A single tryptophan stands out at one site on the YjbQ family protein from Acidilobus. It sits in a loop among basic residues, while the site's strands offer mostly hydrophobic side chains. This protein is the target, and the binder is a helical minibinder of 94 residues.

Target sequence: MKFINETLDVRTRDRFDVIDVTDRVREFLYRNNVTNGLLMISVPHTTAAVTINEAETGLMDDILTAVKRLFEPGGPWKHNLIDNNAHAHIAASFIGNSRCLAVINGSPKLGRWQRVLLVEMDGPRTRHLELTFIGE

Starting binder: GPSLAELLQFAQENNPQALADAAYILYLQKQAEQIGQRFFNALFRRLRRGEEASEEDDRLFRAALGYFAQAEREMQALEQYLDENDPEYRRYFH

Every structure and every effect on binding described here is computed, not measured. Each mutant is made from the running best and compared with it.

## Mutant 1: F68A

For the F68A mutant, binding to the target is predicted to deteriorate. The swap cuts an aromatic side chain on binder helix 3 down to a methyl group. Neither design can be placed reliably on the target, so contacts cannot explain the loss. The starting design remains the running best.

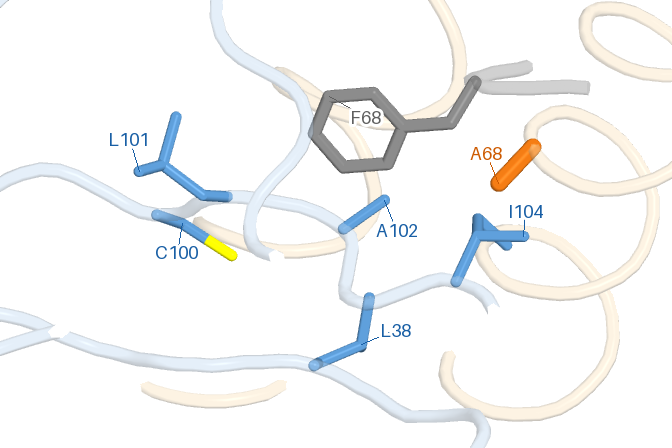
F68A is shown with the old side chain in gray, the new one in orange, and target L38, C100, L101, A102 and I104 in blue. Only one of the repeated predictions is pictured each time, with dashes for its possible hydrogen bonds; a bond that most other predictions lack is treated as absent in the text.

## Mutant 2: Q37L

What Q37L does to predicted binding is strengthen it greatly. With glutamine at this helix 2 position, the binder has no dependable pose. With leucine it has one, and the new side chain lies against target M40, S98, R99 and C100. A branched hydrocarbon plausibly suits this largely nonpolar patch better than an amide, which needs hydrogen-bond partners. This mutant becomes the running best.

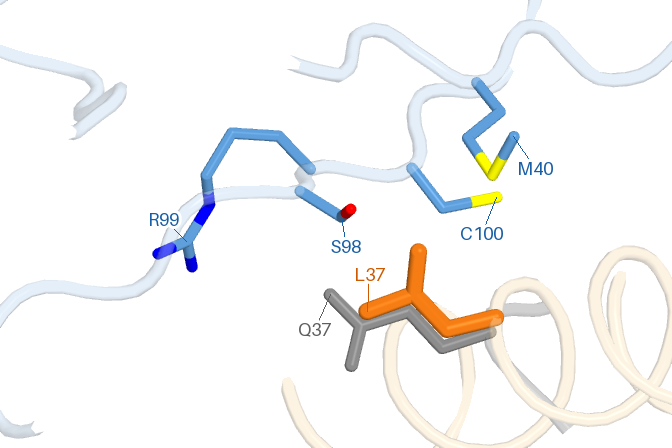
Q37L is shown with target M40, S98, R99 and C100.

## Mutant 3: F61Y/A64M

Per the prediction, F61Y/A64M appears to compromise binding severely. On helix 3, binder F61 rests on target M1, L38 and I134, and binder A64 touches the same L38. After the swaps, the pose is uncertain. The added hydroxyl or the longer methionine may crowd a close fit, and neither is kept.

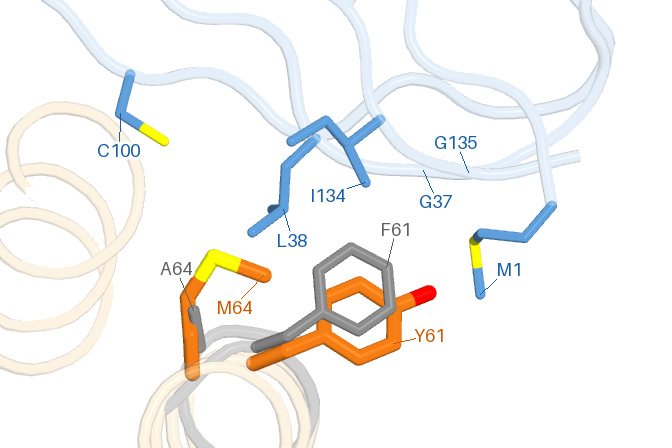
F61Y/A64M is overlaid on the earlier design's pose, beside target M1, L38 and I134.

## Mutant 4: F40M/E72Q

The computed outcome of F40M/E72Q is a large loss of binding. Binder F40, on helix 2, spreads over target L38, L39, M40, C100, T132 and I134, while binder E72, on helix 3, forms a salt bridge with target K109. The mutant gives up both ring and charge and cannot be placed reliably. Either swap could be responsible, and both are dropped.

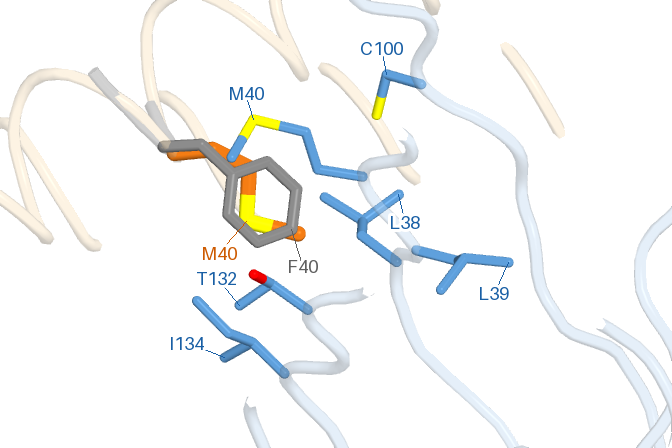
F40M is shown with target L38, M40, C100 and I134.

## Mutant 5: E33Q/L47E

In this binder, E33Q/L47E sharply reduces modelled binding. At position 33 of helix 2, glutamine keeps the packing and the hydrogen bond to the backbone of target C100, but loses the salt bridge to target R99. At position 47, glutamate only grazes target F3, where leucine sits firmly.

Elsewhere, binder L43 and F68 gain contact with target I134 and C100 respectively, and binder E6 loses its salt bridge to target R112. Lost charge pairs or an acid beside a phenyl ring could explain the decline. The running best stands.

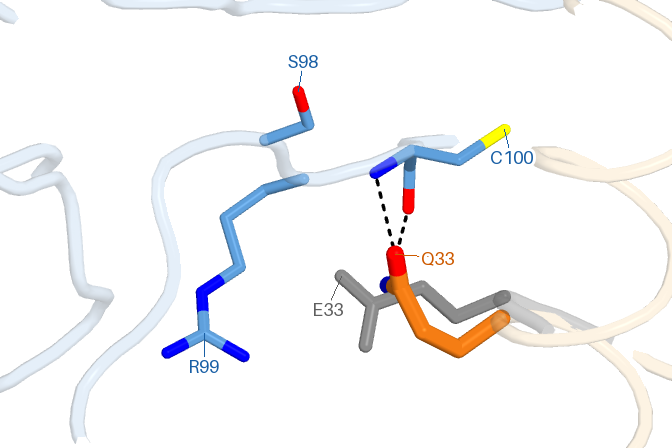
E33Q is shown with target S98, R99 and C100.

## Mutant 6: L37I/F44M/F68Y

For L37I/F44M/F68Y, binding is expected to deteriorate badly. Isoleucine at binder position 37 keeps target S98 and R99 but loses M40 and C100. Methionine at 44, also on helix 2, keeps target F3 but loses M40 and T132. Tyrosine at 68 retains target L38, L101 and A102 and adds a hydrogen bond to the C100 backbone. Isoleucine's earlier branch point may spoil the fit, though no swap is isolated. None is carried forward.

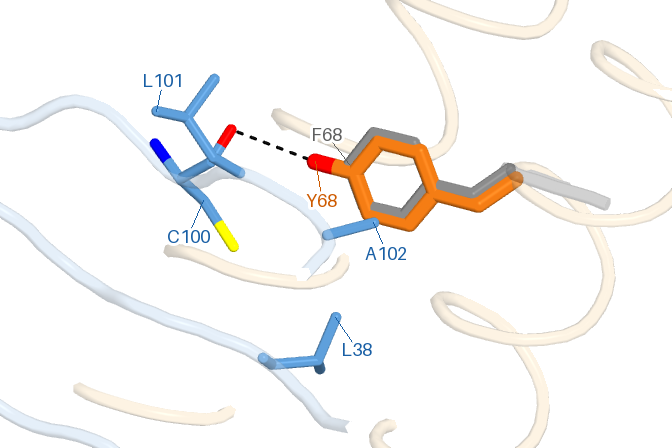
F68Y is shown with target L38, C100, L101 and A102.

## Mutant 7: E6W/F40Y

What E6W/F40Y does to computed binding is weaken it greatly. Tryptophan removes the helix 1 acid that pairs with target R112, and tyrosine brings a hydroxyl to the hydrophobic patch around target L38, M40 and I134. Burying a hydroxyl without a partner is costly, but the mutant has no trustworthy pose to confirm that explanation. It is set aside.

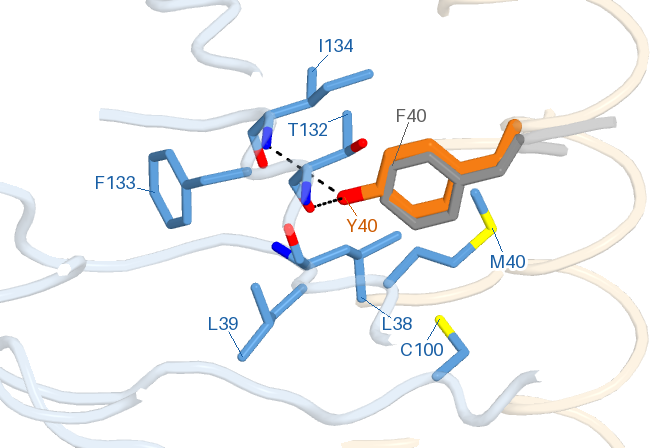
F40Y is shown with target L38, M40, T132 and I134.

## Mutant 8: F61Y/A64E

Per the calculation, F61Y/A64E appears to compromise binding heavily. Both original side chains touch target L38, and once they are replaced the binder's placement is again unclear. A carboxylate is probably a poor neighbor for leucine, but F61Y is shared with mutant 3 and could account for both losses. Neither swap is kept.

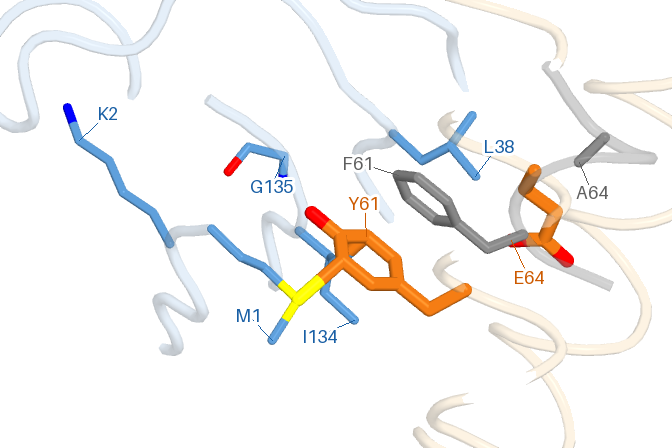
F61Y/A64E is shown with target M1, L38 and I134.

## Mutant 9: Q31E/R48A/F68W

The predicted outcome of Q31E/R48A/F68W is a large loss of binding. Binder positions 31 and 48, on helix 2, make no lasting target contact before or after. Tryptophan at 68 keeps target L101 and A102 but trades L38 for K109. The larger ring may fit poorly, although the other swaps make the binder more negative and could also matter. The running best is unchanged.

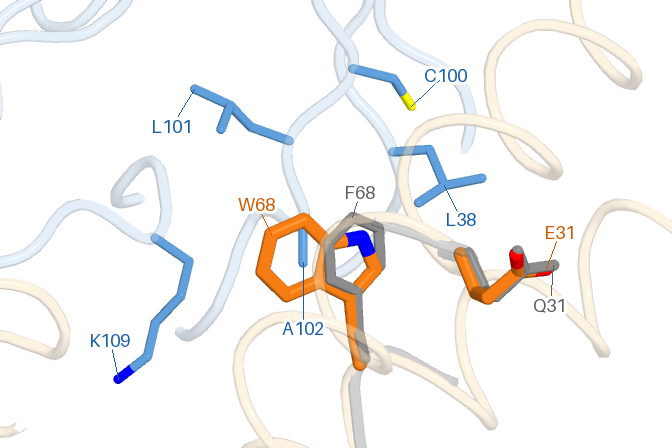
F68W and Q31E are shown with target L38, L101, A102 and K109.

## Mutant 10: A32G/L37R/E79M

In this binder, A32G/L37R/E79M greatly reduces predicted binding. Arginine at 37 keeps only target S98 of leucine's packing partners and puts a positive charge near target R99. Binder E33 also loses its hydrogen bond to target C100, and binder F44 leaves target M40. Binder positions 32 and 79 have no steady contacts in either design, so repulsion and lost packing at 37 are the likeliest causes, though glycine may also loosen helix 2. The mutant is dropped.

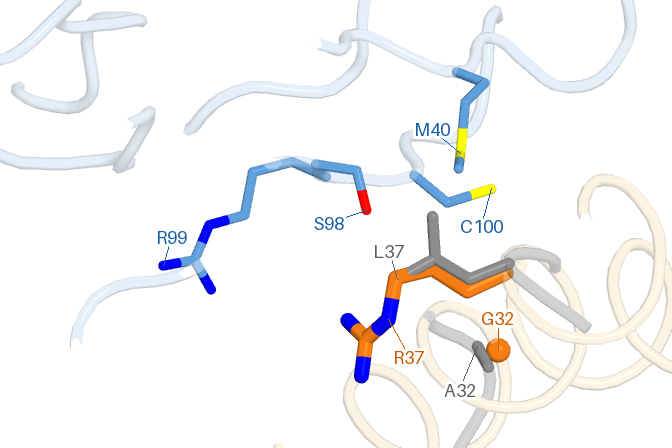
L37R and A32G are shown with target M40, S98, R99 and C100.

## Mutant 11: E72K

For E72K, modelled binding deteriorates steeply. The salt bridge to target K109 disappears, and the new lysine merely brushes target I104. Binder E6 also loses its pairing with target R112. This single swap suggests that a positive charge is unwelcome beside the target's basic loop. Glutamate stays.

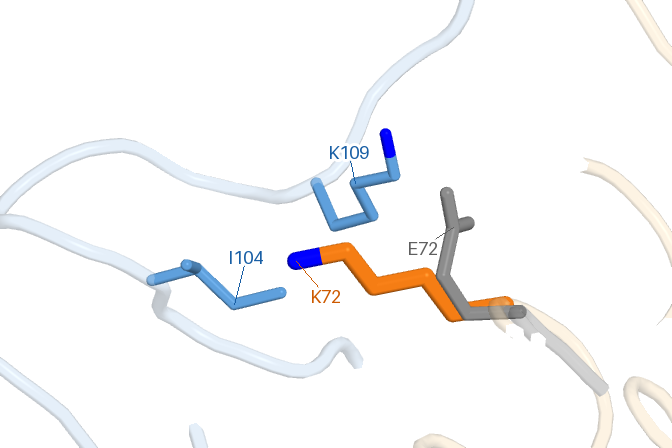
E72K is shown with target I104 and K109.

## Mutant 12: L47M/E72Y

What L47M/E72Y does to expected binding is weaken it. Methionine at 47 lies against target F3, as leucine does. Tyrosine at 72 leans on target K109 but cannot form a salt bridge. That exchange may contribute to the loss, although the methionine's share is unknown. Neither swap is kept.

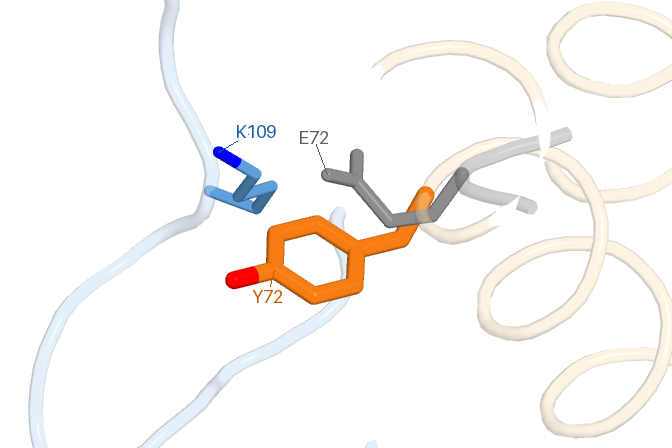
E72Y is shown with target K109.

## Mutant 13: L37W

Per the model, L37W appears to compromise binding severely. Leucine's fit against target M40, S98, R99 and C100 gives way to an uncertain pose. The indole is probably too bulky, which suggests that this position needs a particular shape as well as hydrophobicity. Leucine stays.

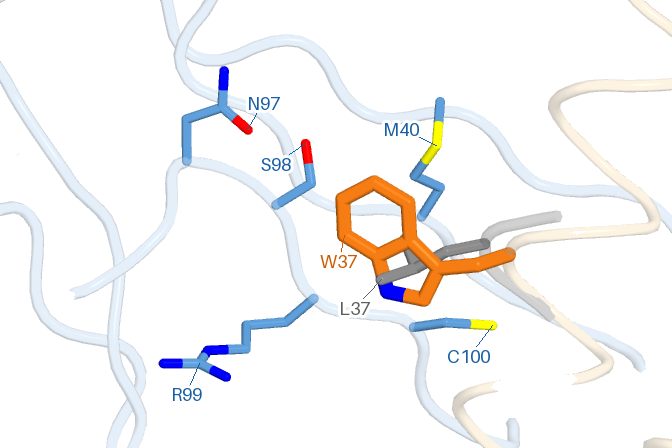
L37W is shown with target M40, S98, R99 and C100.

## Mutant 14: S3D/F44L

The computed outcome of S3D/F44L is a gain in binding. In the binder's N-terminal loop, serine has no steady partner, whereas aspartate reaches target G111. Leucine at 44 keeps target F3 but gives up M40 and T132. An acid may suit the target's basic loop, although the credit cannot be divided. Since F44M sheds the same contacts, their loss alone is unlikely to explain mutant 6. Both swaps join the running best.

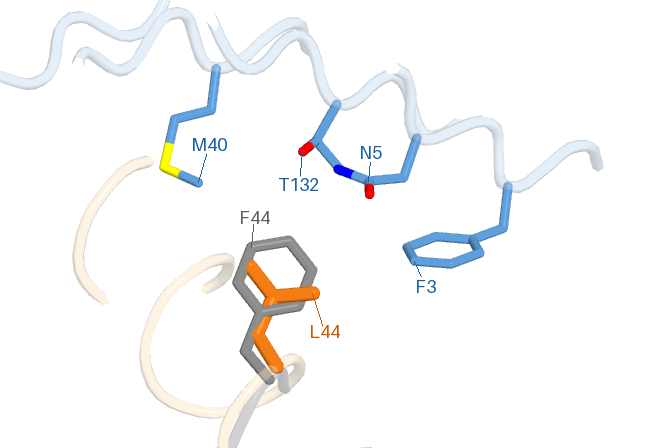
F44L is shown with target F3, N5, M40 and T132.

## Mutant 15: A11G/L43V/L47R

In this binder, A11G/L43V/L47R boosts predicted binding. On helix 2, valine at 43 settles against target I134, which leucine only skims, and binder F39 gains contact with target L38. Arginine at 47 maintains the packing against target F3, perhaps because it has the reach that glutamate lacks. Position 11, on helix 1, has no lasting contact either way. Closer seating of helix 2 may explain the gain, and the three swaps are carried forward together.

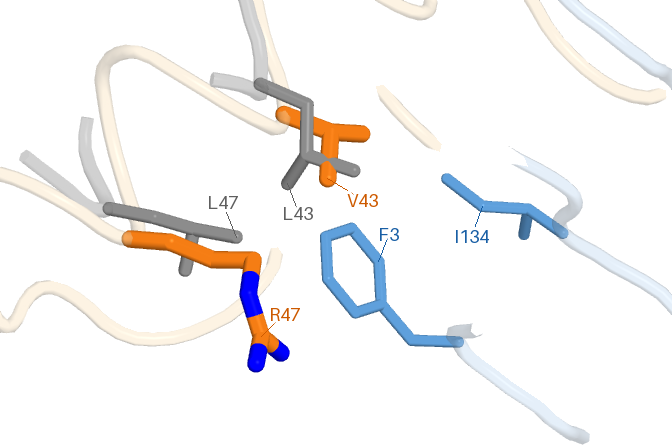
L43V and L47R are shown with target F3 and I134.

## Mutant 16: N41D/A64S/L65F

For N41D/A64S/L65F, predicted binding persists about unchanged. Position 41, on helix 2, has no steady contact before or after, and serine at 64 touches target L38 as alanine does. Phenylalanine at 65, on helix 3, extends from target L38 to G37, A102 and I104. Binder F61 adds target G37 and G135, and binder E6 regains its salt bridge to target R112. The contacts do not explain why this brings no gain. The running best stands.

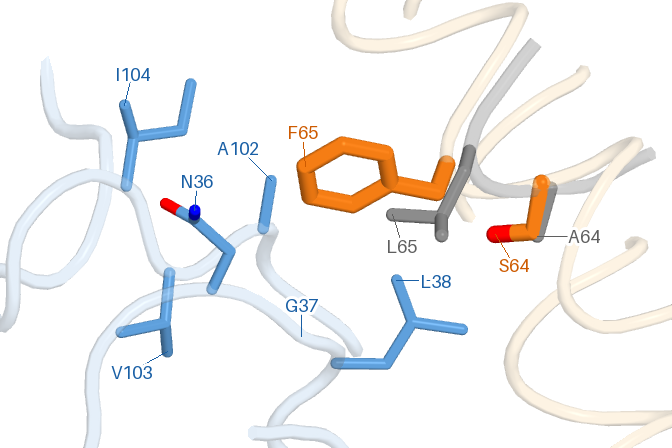
L65F and A64S are shown with target G37, L38, A102 and I104.

## Mutant 17: L65F/E72V

What L65F/E72V does to modelled binding is leave it much as it is. Phenylalanine at 65 keeps target L38 and adds N36, G37 and I104, while binder F61 again picks up target G37 and G135. Valine at 72 replaces the salt bridge to target K109 with simple packing. The effects may cancel, or both may be small. Neither swap is kept.

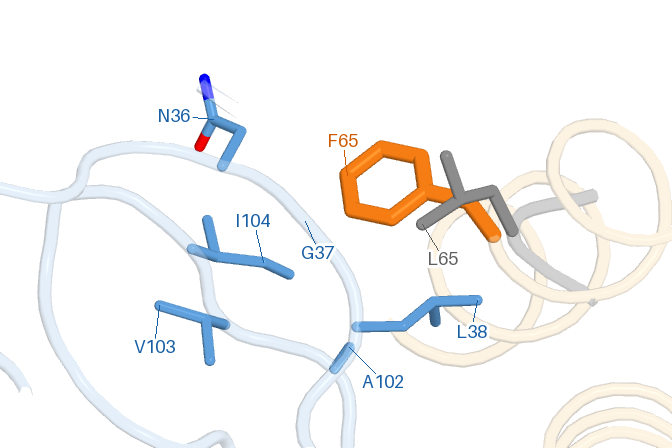
L65F is shown with target N36, G37, L38 and I104.

## What the target wants

The best design overall is mutant 15, which carries S3D/A11G/Q37L/L43V/F44L/L47R. It has a confidently modelled interface and is predicted to bind far better than the start.

Final binder: GPDLAELLQFGQENNPQALADAAYILYLQKQAEQIGLRFFNAVLRRRRRGEEASEEDDRLFRAALGYFAQAEREMQALEQYLDENDPEYRRYFH

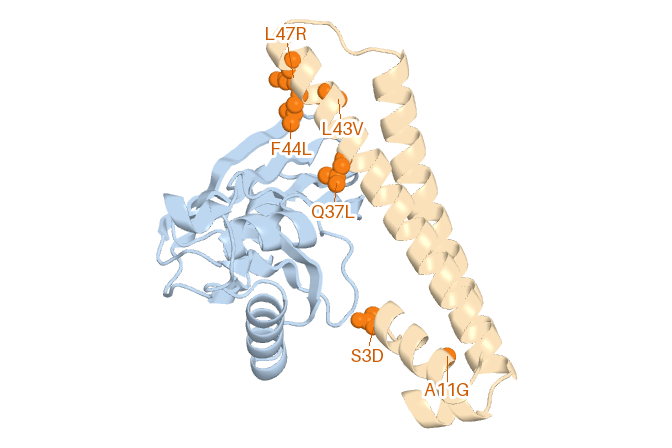
The final complex is shown with the target in pale blue, the binder in pale orange, and the side chains that differ from the start as orange spheres.

The predictions favor a closely fitted hydrophobic face over target L38, M40, C100 and I134. The clearest preference is leucine at binder position 37. Phenylalanines at 40, 61 and 68 carry much of the remaining packing, with a small residue at 64 and leucine or phenylalanine at 65. Toward target F3 and I134, binder V43, L44 and R47 score well, though only tested alongside other swaps.

Around this core, the predictions favor acids. Binder E33 lies against target R99 and hydrogen-bonds to the C100 backbone, binder D3 and E6 hydrogen-bond to the loop tryptophan, target W113, and binder E72 pairs with target K109. Valine at 72 is tolerated in the company of L65F.

Single swaps argue against glutamine or tryptophan at 37, alanine at 68 and lysine at 72. Combined swaps also caution against isoleucine or arginine at 37 and against replacing the core phenylalanines, even with other aromatics. On this target, predicted binding seems to follow shape and charge more than added bulk.